Biochemist: The target is an HTH luxR-type domain-containing protein from Bacteroidaceae: MQTPIEFYNTPSGKVGYWKDNQSYTLSEKTVDIIEEVLTTVHDCYADAYKALEQCYIRSQQNKRYYHFLMASRFLRCNCGESDTLKWDLDRHGNVNIEQVHCPLRGSGDCRYEGIICLPQRSSVIKGRQLEVAELLAEGYSNQEIADLLYISINTVHNLIQQIKFKLRLDNTREIASWYNKTYGCV

The starting minibinder is: SHEEQARALLRRLEAVMARVGATPEMESKARIRRRILRNPKIVKSPEEWEYQLARLRAAVERFEREAQ

Structural biologist: All structures and outcomes here come from computation, not from experimental measurement.

Biochemist: Does the binder swap K29->R leave predicted binding intact?

Structural biologist: No, it impairs it. K29, in helix 2, lies against the target's E134, forms a salt bridge with it and hydrogen-bonds to Y179. Arginine keeps the charge, but its broader tip may fit less well. The variant has no reliable placement, so the starting design remains our template.

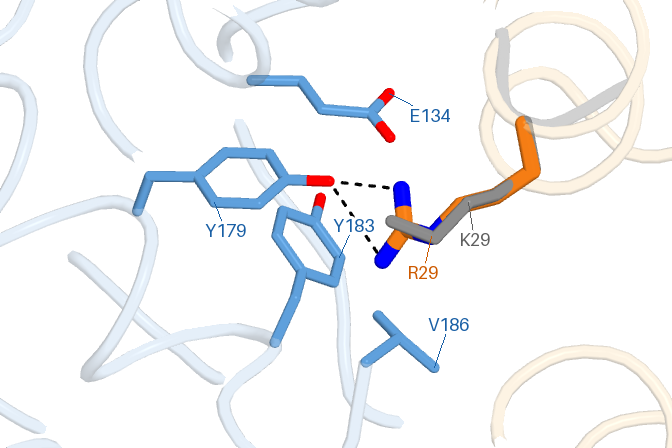
K29->R near the target's E134, Y179 and Y183, with the old side chain gray, the new one orange and target residues blue. Dashes in these pictures mark polar contacts in a single prediction; the text goes by what most predictions agree on, which may be fewer bonds.

Biochemist: So if I introduce I32->V and R33->K in helix 2, does predicted binding go down?

Structural biologist: No, it goes up. The smaller valine still nestles against the target's E131, E134 and L135, and lysine keeps the salt bridges to E134 and E138. The binder's S28 loses its hydrogen bond to E134, so the contacts don't explain the gain. Both swaps enter the template.

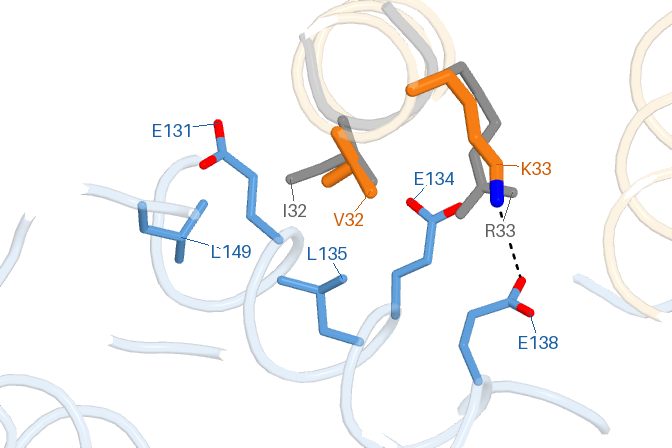
I32->V and R33->K with the target's E131, E134, L135 and E138.

Biochemist: Does the variant with P24->E, I36->Y and I42->K enhance predicted binding?

Structural biologist: No, it reduces it sharply, leaving no trustworthy pose. In the template, P24 touches the target's K126, I36 touches Y140, and the loop residue I42 rests on Y140 and L148. A charge on that hydrophobic patch could be costly, but any of these swaps may be responsible.

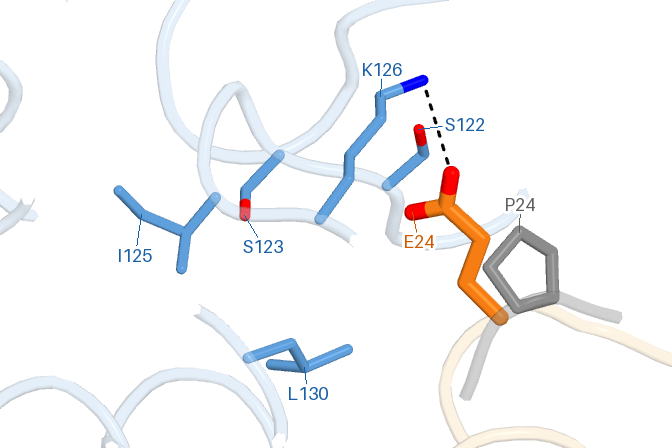
P24->E near the target's I125, K126 and L130.

Biochemist: Is R31->W with I42->L and E48->K something I'd regret ordering?

Structural biologist: Probably; predicted binding gets much worse, and the placement is uncertain. Tryptophan cannot replace R31's salt bridge to the target's E131, a plausible cause. But leucine also reshapes the side chain resting on Y140 and L148, and the binder's position 48, in helix 3, reverses charge, though it had no steady contact.

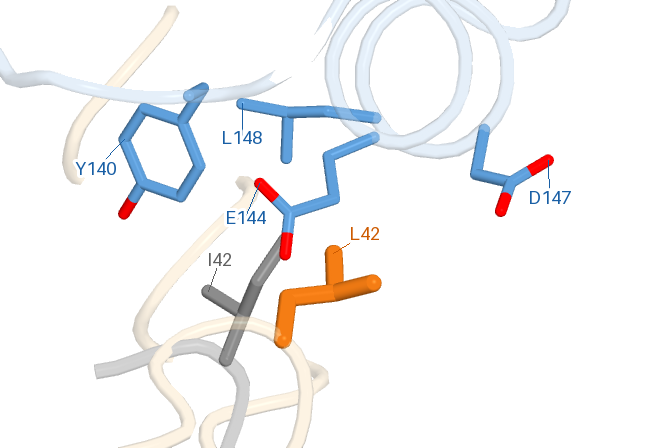
I42->L near the target's Y140, E144 and L148.

Biochemist: I'm tempted to drop I42->M from the panel. Would that mean missing a better binder?

Structural biologist: No, drop it; predicted binding declines. Methionine is hydrophobic too, but more flexible, and in this template it may settle less readily on the target's Y140 and L148. Without a dependable pose, that is only an inference.

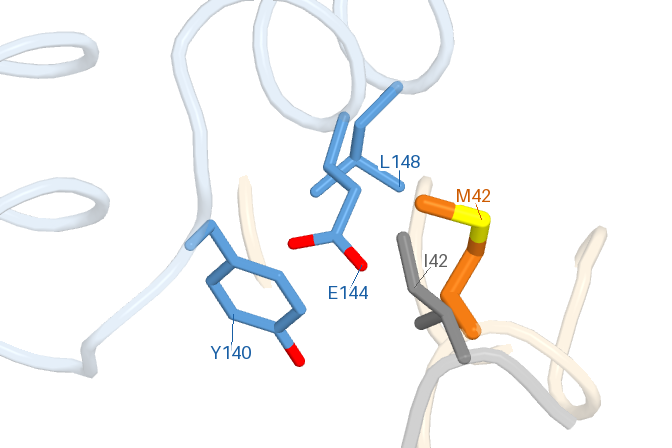
I42->M beside the target's Y140, E144 and L148.

Biochemist: Do E25->M, K33->R and R55->G together leave predicted binding intact?

Structural biologist: No, they impair it badly, and no convincing complex emerges. E25 leans on the target's Y183, and K33->R merely restores the starting residue. I suspect the glycine, which removes R55's salt bridge to the target's E138 and may loosen helix 3, but it isn't tested alone.

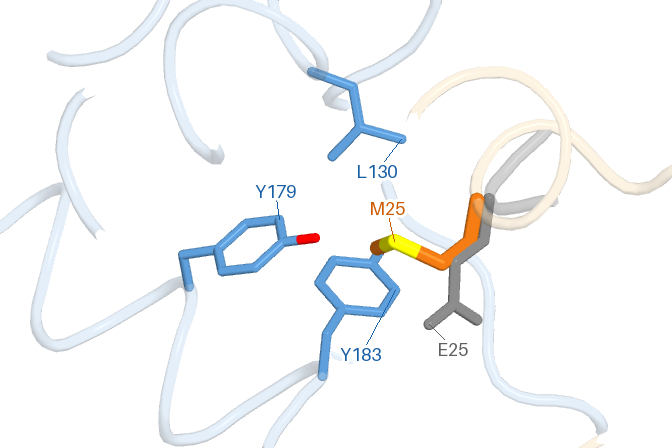
E25->M, laid onto the earlier design's pose, near the target's L130, Y179 and Y183.

Biochemist: If I introduce K29->S, R35->N and R55->H, does predicted binding go down?

Structural biologist: Yes, it drops steeply, with no clear docking position. K29 and R55 pair with the target's E134 and E138. R35, though close to the like-charged R128, lies along the target's L148, L149 and Y150 and hydrogen-bonds to the L148 backbone. The shorter, largely neutral replacements probably lack both reach and charge.

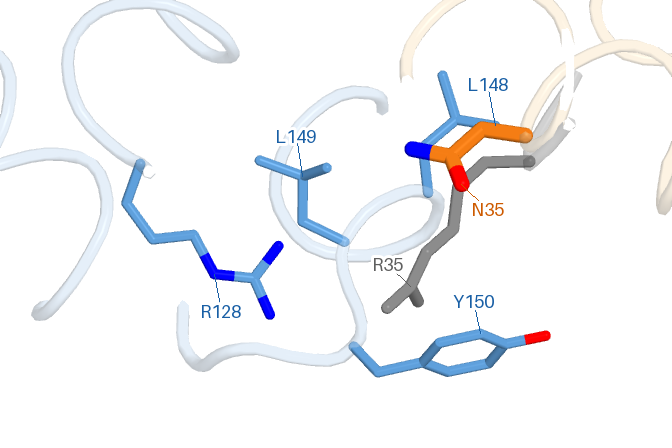
R35->N, laid onto the earlier design's pose, near the target's R128, L148, L149 and Y150.

Biochemist: Does combining P24->E with S28->Y enhance predicted binding?

Structural biologist: No, it greatly reduces it, and the pose is unresolved. Glutamate could in principle pair with the target's K126, which P24 touches. But little S28 sits against the target's L130, where a tyrosine ring may not fit. I can't separate their effects.

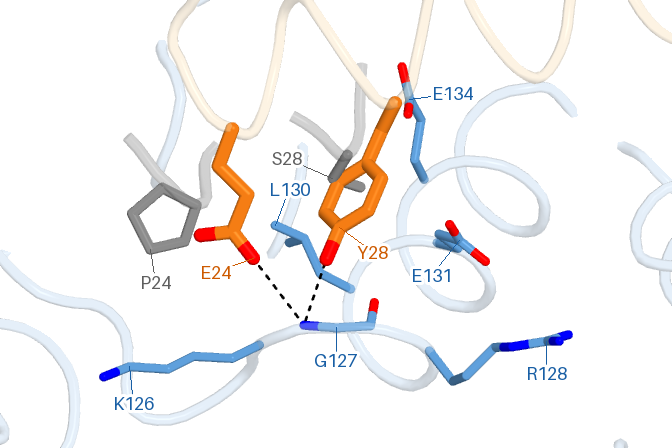
S28->Y and P24->E near the target's K126, L130, E131 and E134.

Biochemist: Would I regret ordering K29->R on the current template, with V32 and K33?

Structural biologist: Probably; predicted binding gets worse here too, without a credible pose. Those neighboring changes don't seem to help arginine take over lysine's contacts with the target's E134 and Y179.

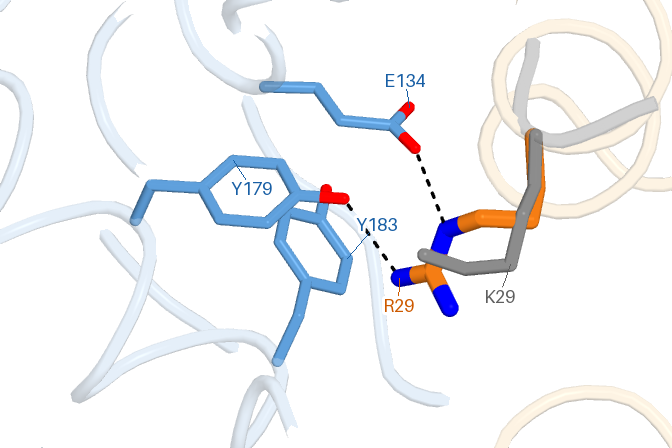
K29->R near the target's E134, Y179 and Y183.

Biochemist: I'm tempted to drop I42->F. Would I miss a better binder?

Structural biologist: Yes, keep it; it is predicted to bind better. The ring retains isoleucine's contacts with the target's Y140 and L148 and also reaches E144, so broader coverage may explain the gain. Elsewhere, the binder's S28 regains its hydrogen bond to E134, while K33 loses its salt bridge there. F42 joins the template.

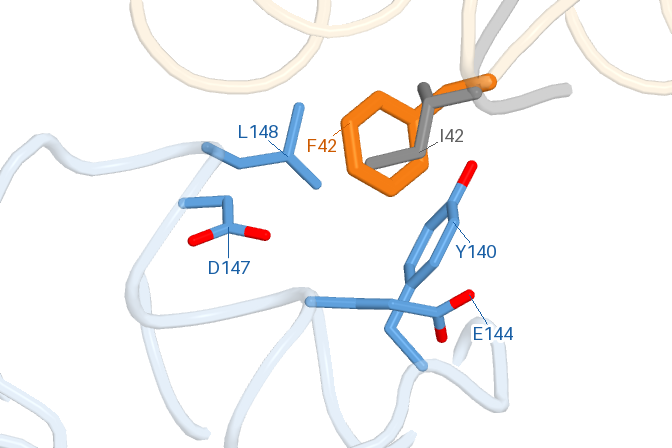
I42->F beside the target's Y140, E144 and L148.

Biochemist: Do S28->H and R55->Q leave predicted binding intact?

Structural biologist: No, they impair it severely, and the binder has no settled position. Histidine may crowd the spot where S28 touches the target's L130 and hydrogen-bonds to E134. Glutamine gives up R55's charge pairing with E138. Either could account for it.

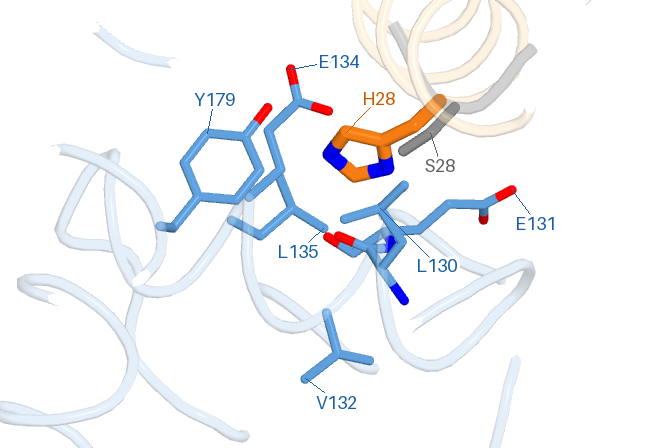
S28->H, laid onto the earlier design's pose, near the target's L130, E131 and E134.

Biochemist: So if I introduce K33->V and I36->L, does predicted binding go down?

Structural biologist: Yes, a long way, with no reliable structure for the complex. Valine forfeits K33's salt bridge to the target's E138. I36 now fits against the target's L135, Y140 and L148, and leucine's different branching might disturb that fit. The blame can't be divided.

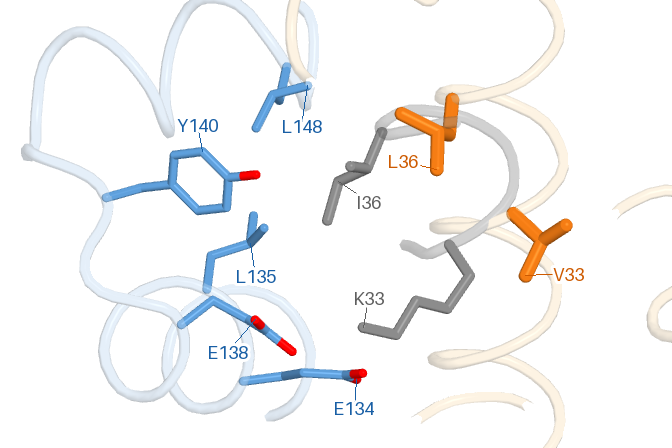
I36->L and K33->V, laid onto the earlier design's pose, near the target's L135, E138, Y140 and L148.

Biochemist: With F42 in place, does K29->R enhance predicted binding?

Structural biologist: No, it is essentially unaltered. Arginine now keeps lysine's salt bridge to the target's E134 and hydrogen bond to Y179, and also touches V186, while the binder's R62 meets C185. Its effect seems to depend on the surrounding design. The template keeps K29.

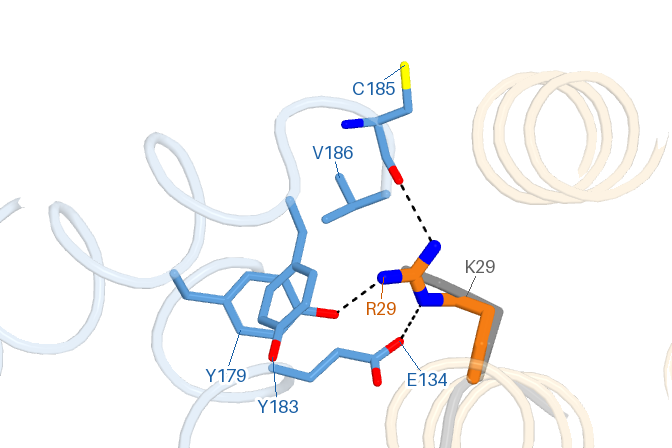
K29->R with the target's E134, Y179, C185 and V186.

Biochemist: Is I36->Y by itself something I'd regret ordering?

Structural biologist: Probably; predicted binding gets far worse, and no pose is convincing. Isoleucine tucks in among the target's L135, Y140 and L148, where a long ring with a polar tip may not fit. This swap could also have been enough to spoil the earlier combination containing it.

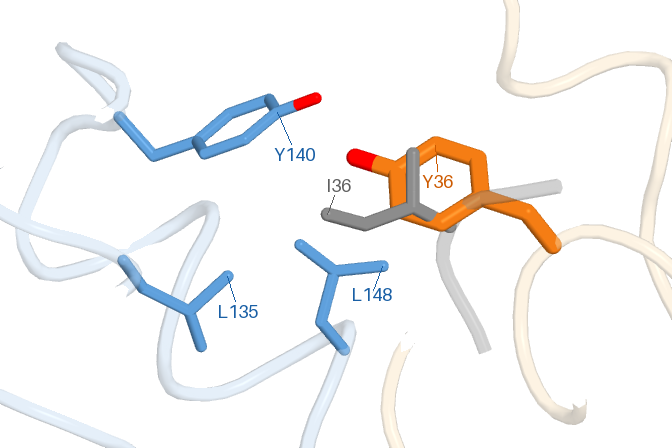
I36->Y, laid onto the earlier design's pose, near the target's L135, Y140 and L148.

Biochemist: I'm tempted to drop V32->F. Would that cost me a better binder?

Structural biologist: No, drop it; predicted binding declines sharply, leaving the placement in doubt. V32 sits against the target helix bearing E131, E134 and L135. Valine and isoleucine are both accommodated there, so phenylalanine is probably too bulky.

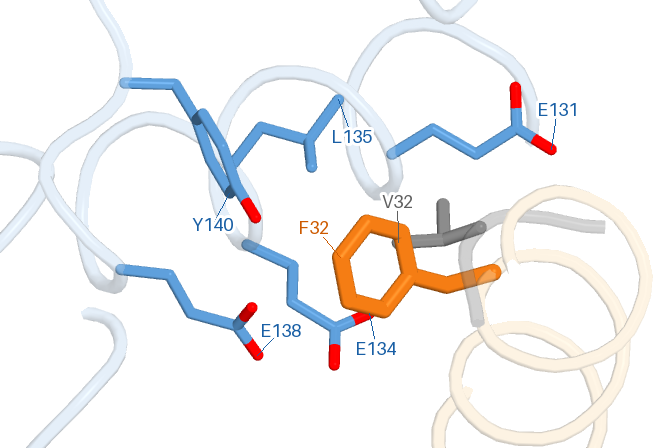
V32->F near the target's E131, E134 and L135.

Biochemist: Do K29->R, F42->M and E48->A together leave predicted binding intact?

Structural biologist: Yes, and they improve it. R29 trades the target's E134 and Y179 for a hydrogen bond to the Y183 backbone. M42 still touches E144 and L148, and its own backbone hydrogen-bonds to Y140. Position 48 makes no steady contact before or after. Elsewhere, the binder's K44 gains a salt bridge to E144, Q52 meets E138 and R55 hydrogen-bonds to N180, while K33 loses E138 and I36 loses L135 and Y140.

Neither R29 nor M42 helped alone earlier. Removing E48's charge near an acidic target surface might matter, but nothing isolates it. All three enter the template.

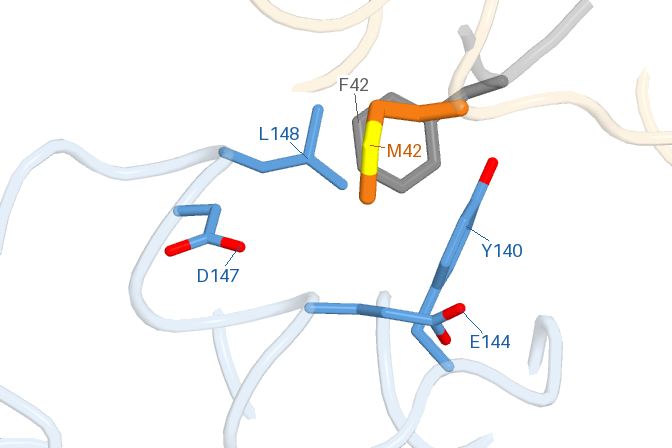
F42->M beside the target's Y140, E144 and L148.

Biochemist: If I introduce S28->I and R29->T, does predicted binding go down?

Structural biologist: Yes, it drops heavily, with no dependable pose. Isoleucine adds bulk beside the target's L130 and cannot make serine's hydrogen bond to E134. Threonine is probably too short to reach the Y183 backbone. Both changes could contribute.

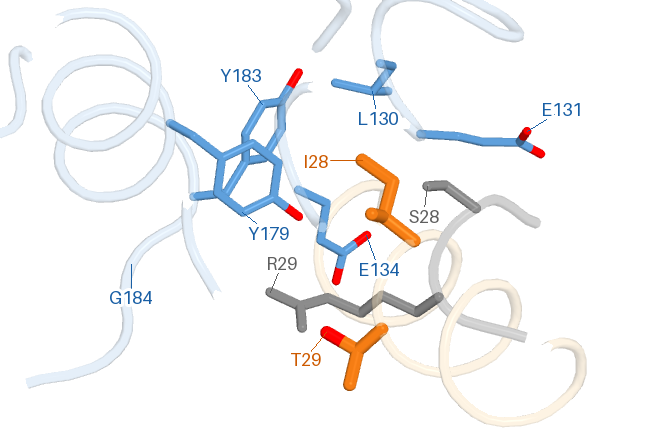
S28->I and R29->T near the target's L130, E134 and Y183.

Biochemist: Which design comes out best overall?

Structural biologist: The template carrying K29->R, I32->V, R33->K, I42->M and E48->A relative to the start. It is predicted to bind far better, with a confidently modelled interface. Its sequence is: SHEEQARALLRRLEAVMARVGATPEMESRARVKRRILRNPKMVKSPEAWEYQLARLRAAVERFEREAQ

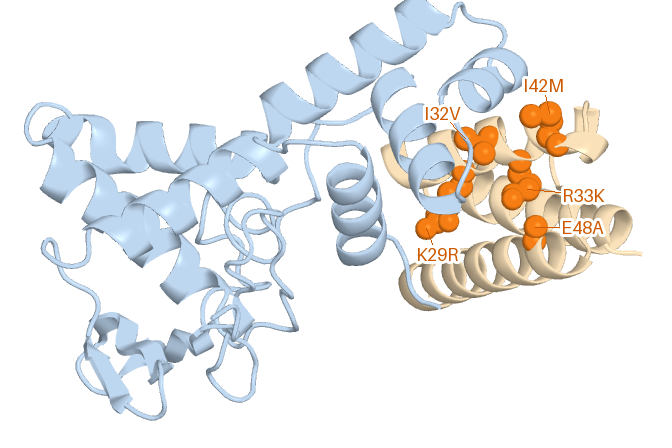
The whole final complex, with the target pale blue, the binder pale orange and side chains that differ from the start as orange spheres.

Biochemist: So what does this target want from a binder?

Structural biologist: The predictions favor compact side chains where helix 2 meets the target: serine at 28 beside L130 and E134, valine at 32 against E131, E134 and L135, and isoleucine at 36 on L148. Loop position 42 suits a hydrophobic residue covering E144 and L148, either phenylalanine or, in the right context, methionine.

Around these, they favor long, positive side chains. The binder's R31, K44 and R55 pair with the target's E131, E144 and E138, while R29 and R35 hydrogen-bond to its backbone at Y183 and L149.

They argue most directly against aromatic rings at 32 and 36. Larger residues at 28, and loss of positive charge at 29, 31, 33, 35 or 55, also look risky, though that evidence comes only from combined swaps. And a swap that scores poorly in one template can still belong in a better one.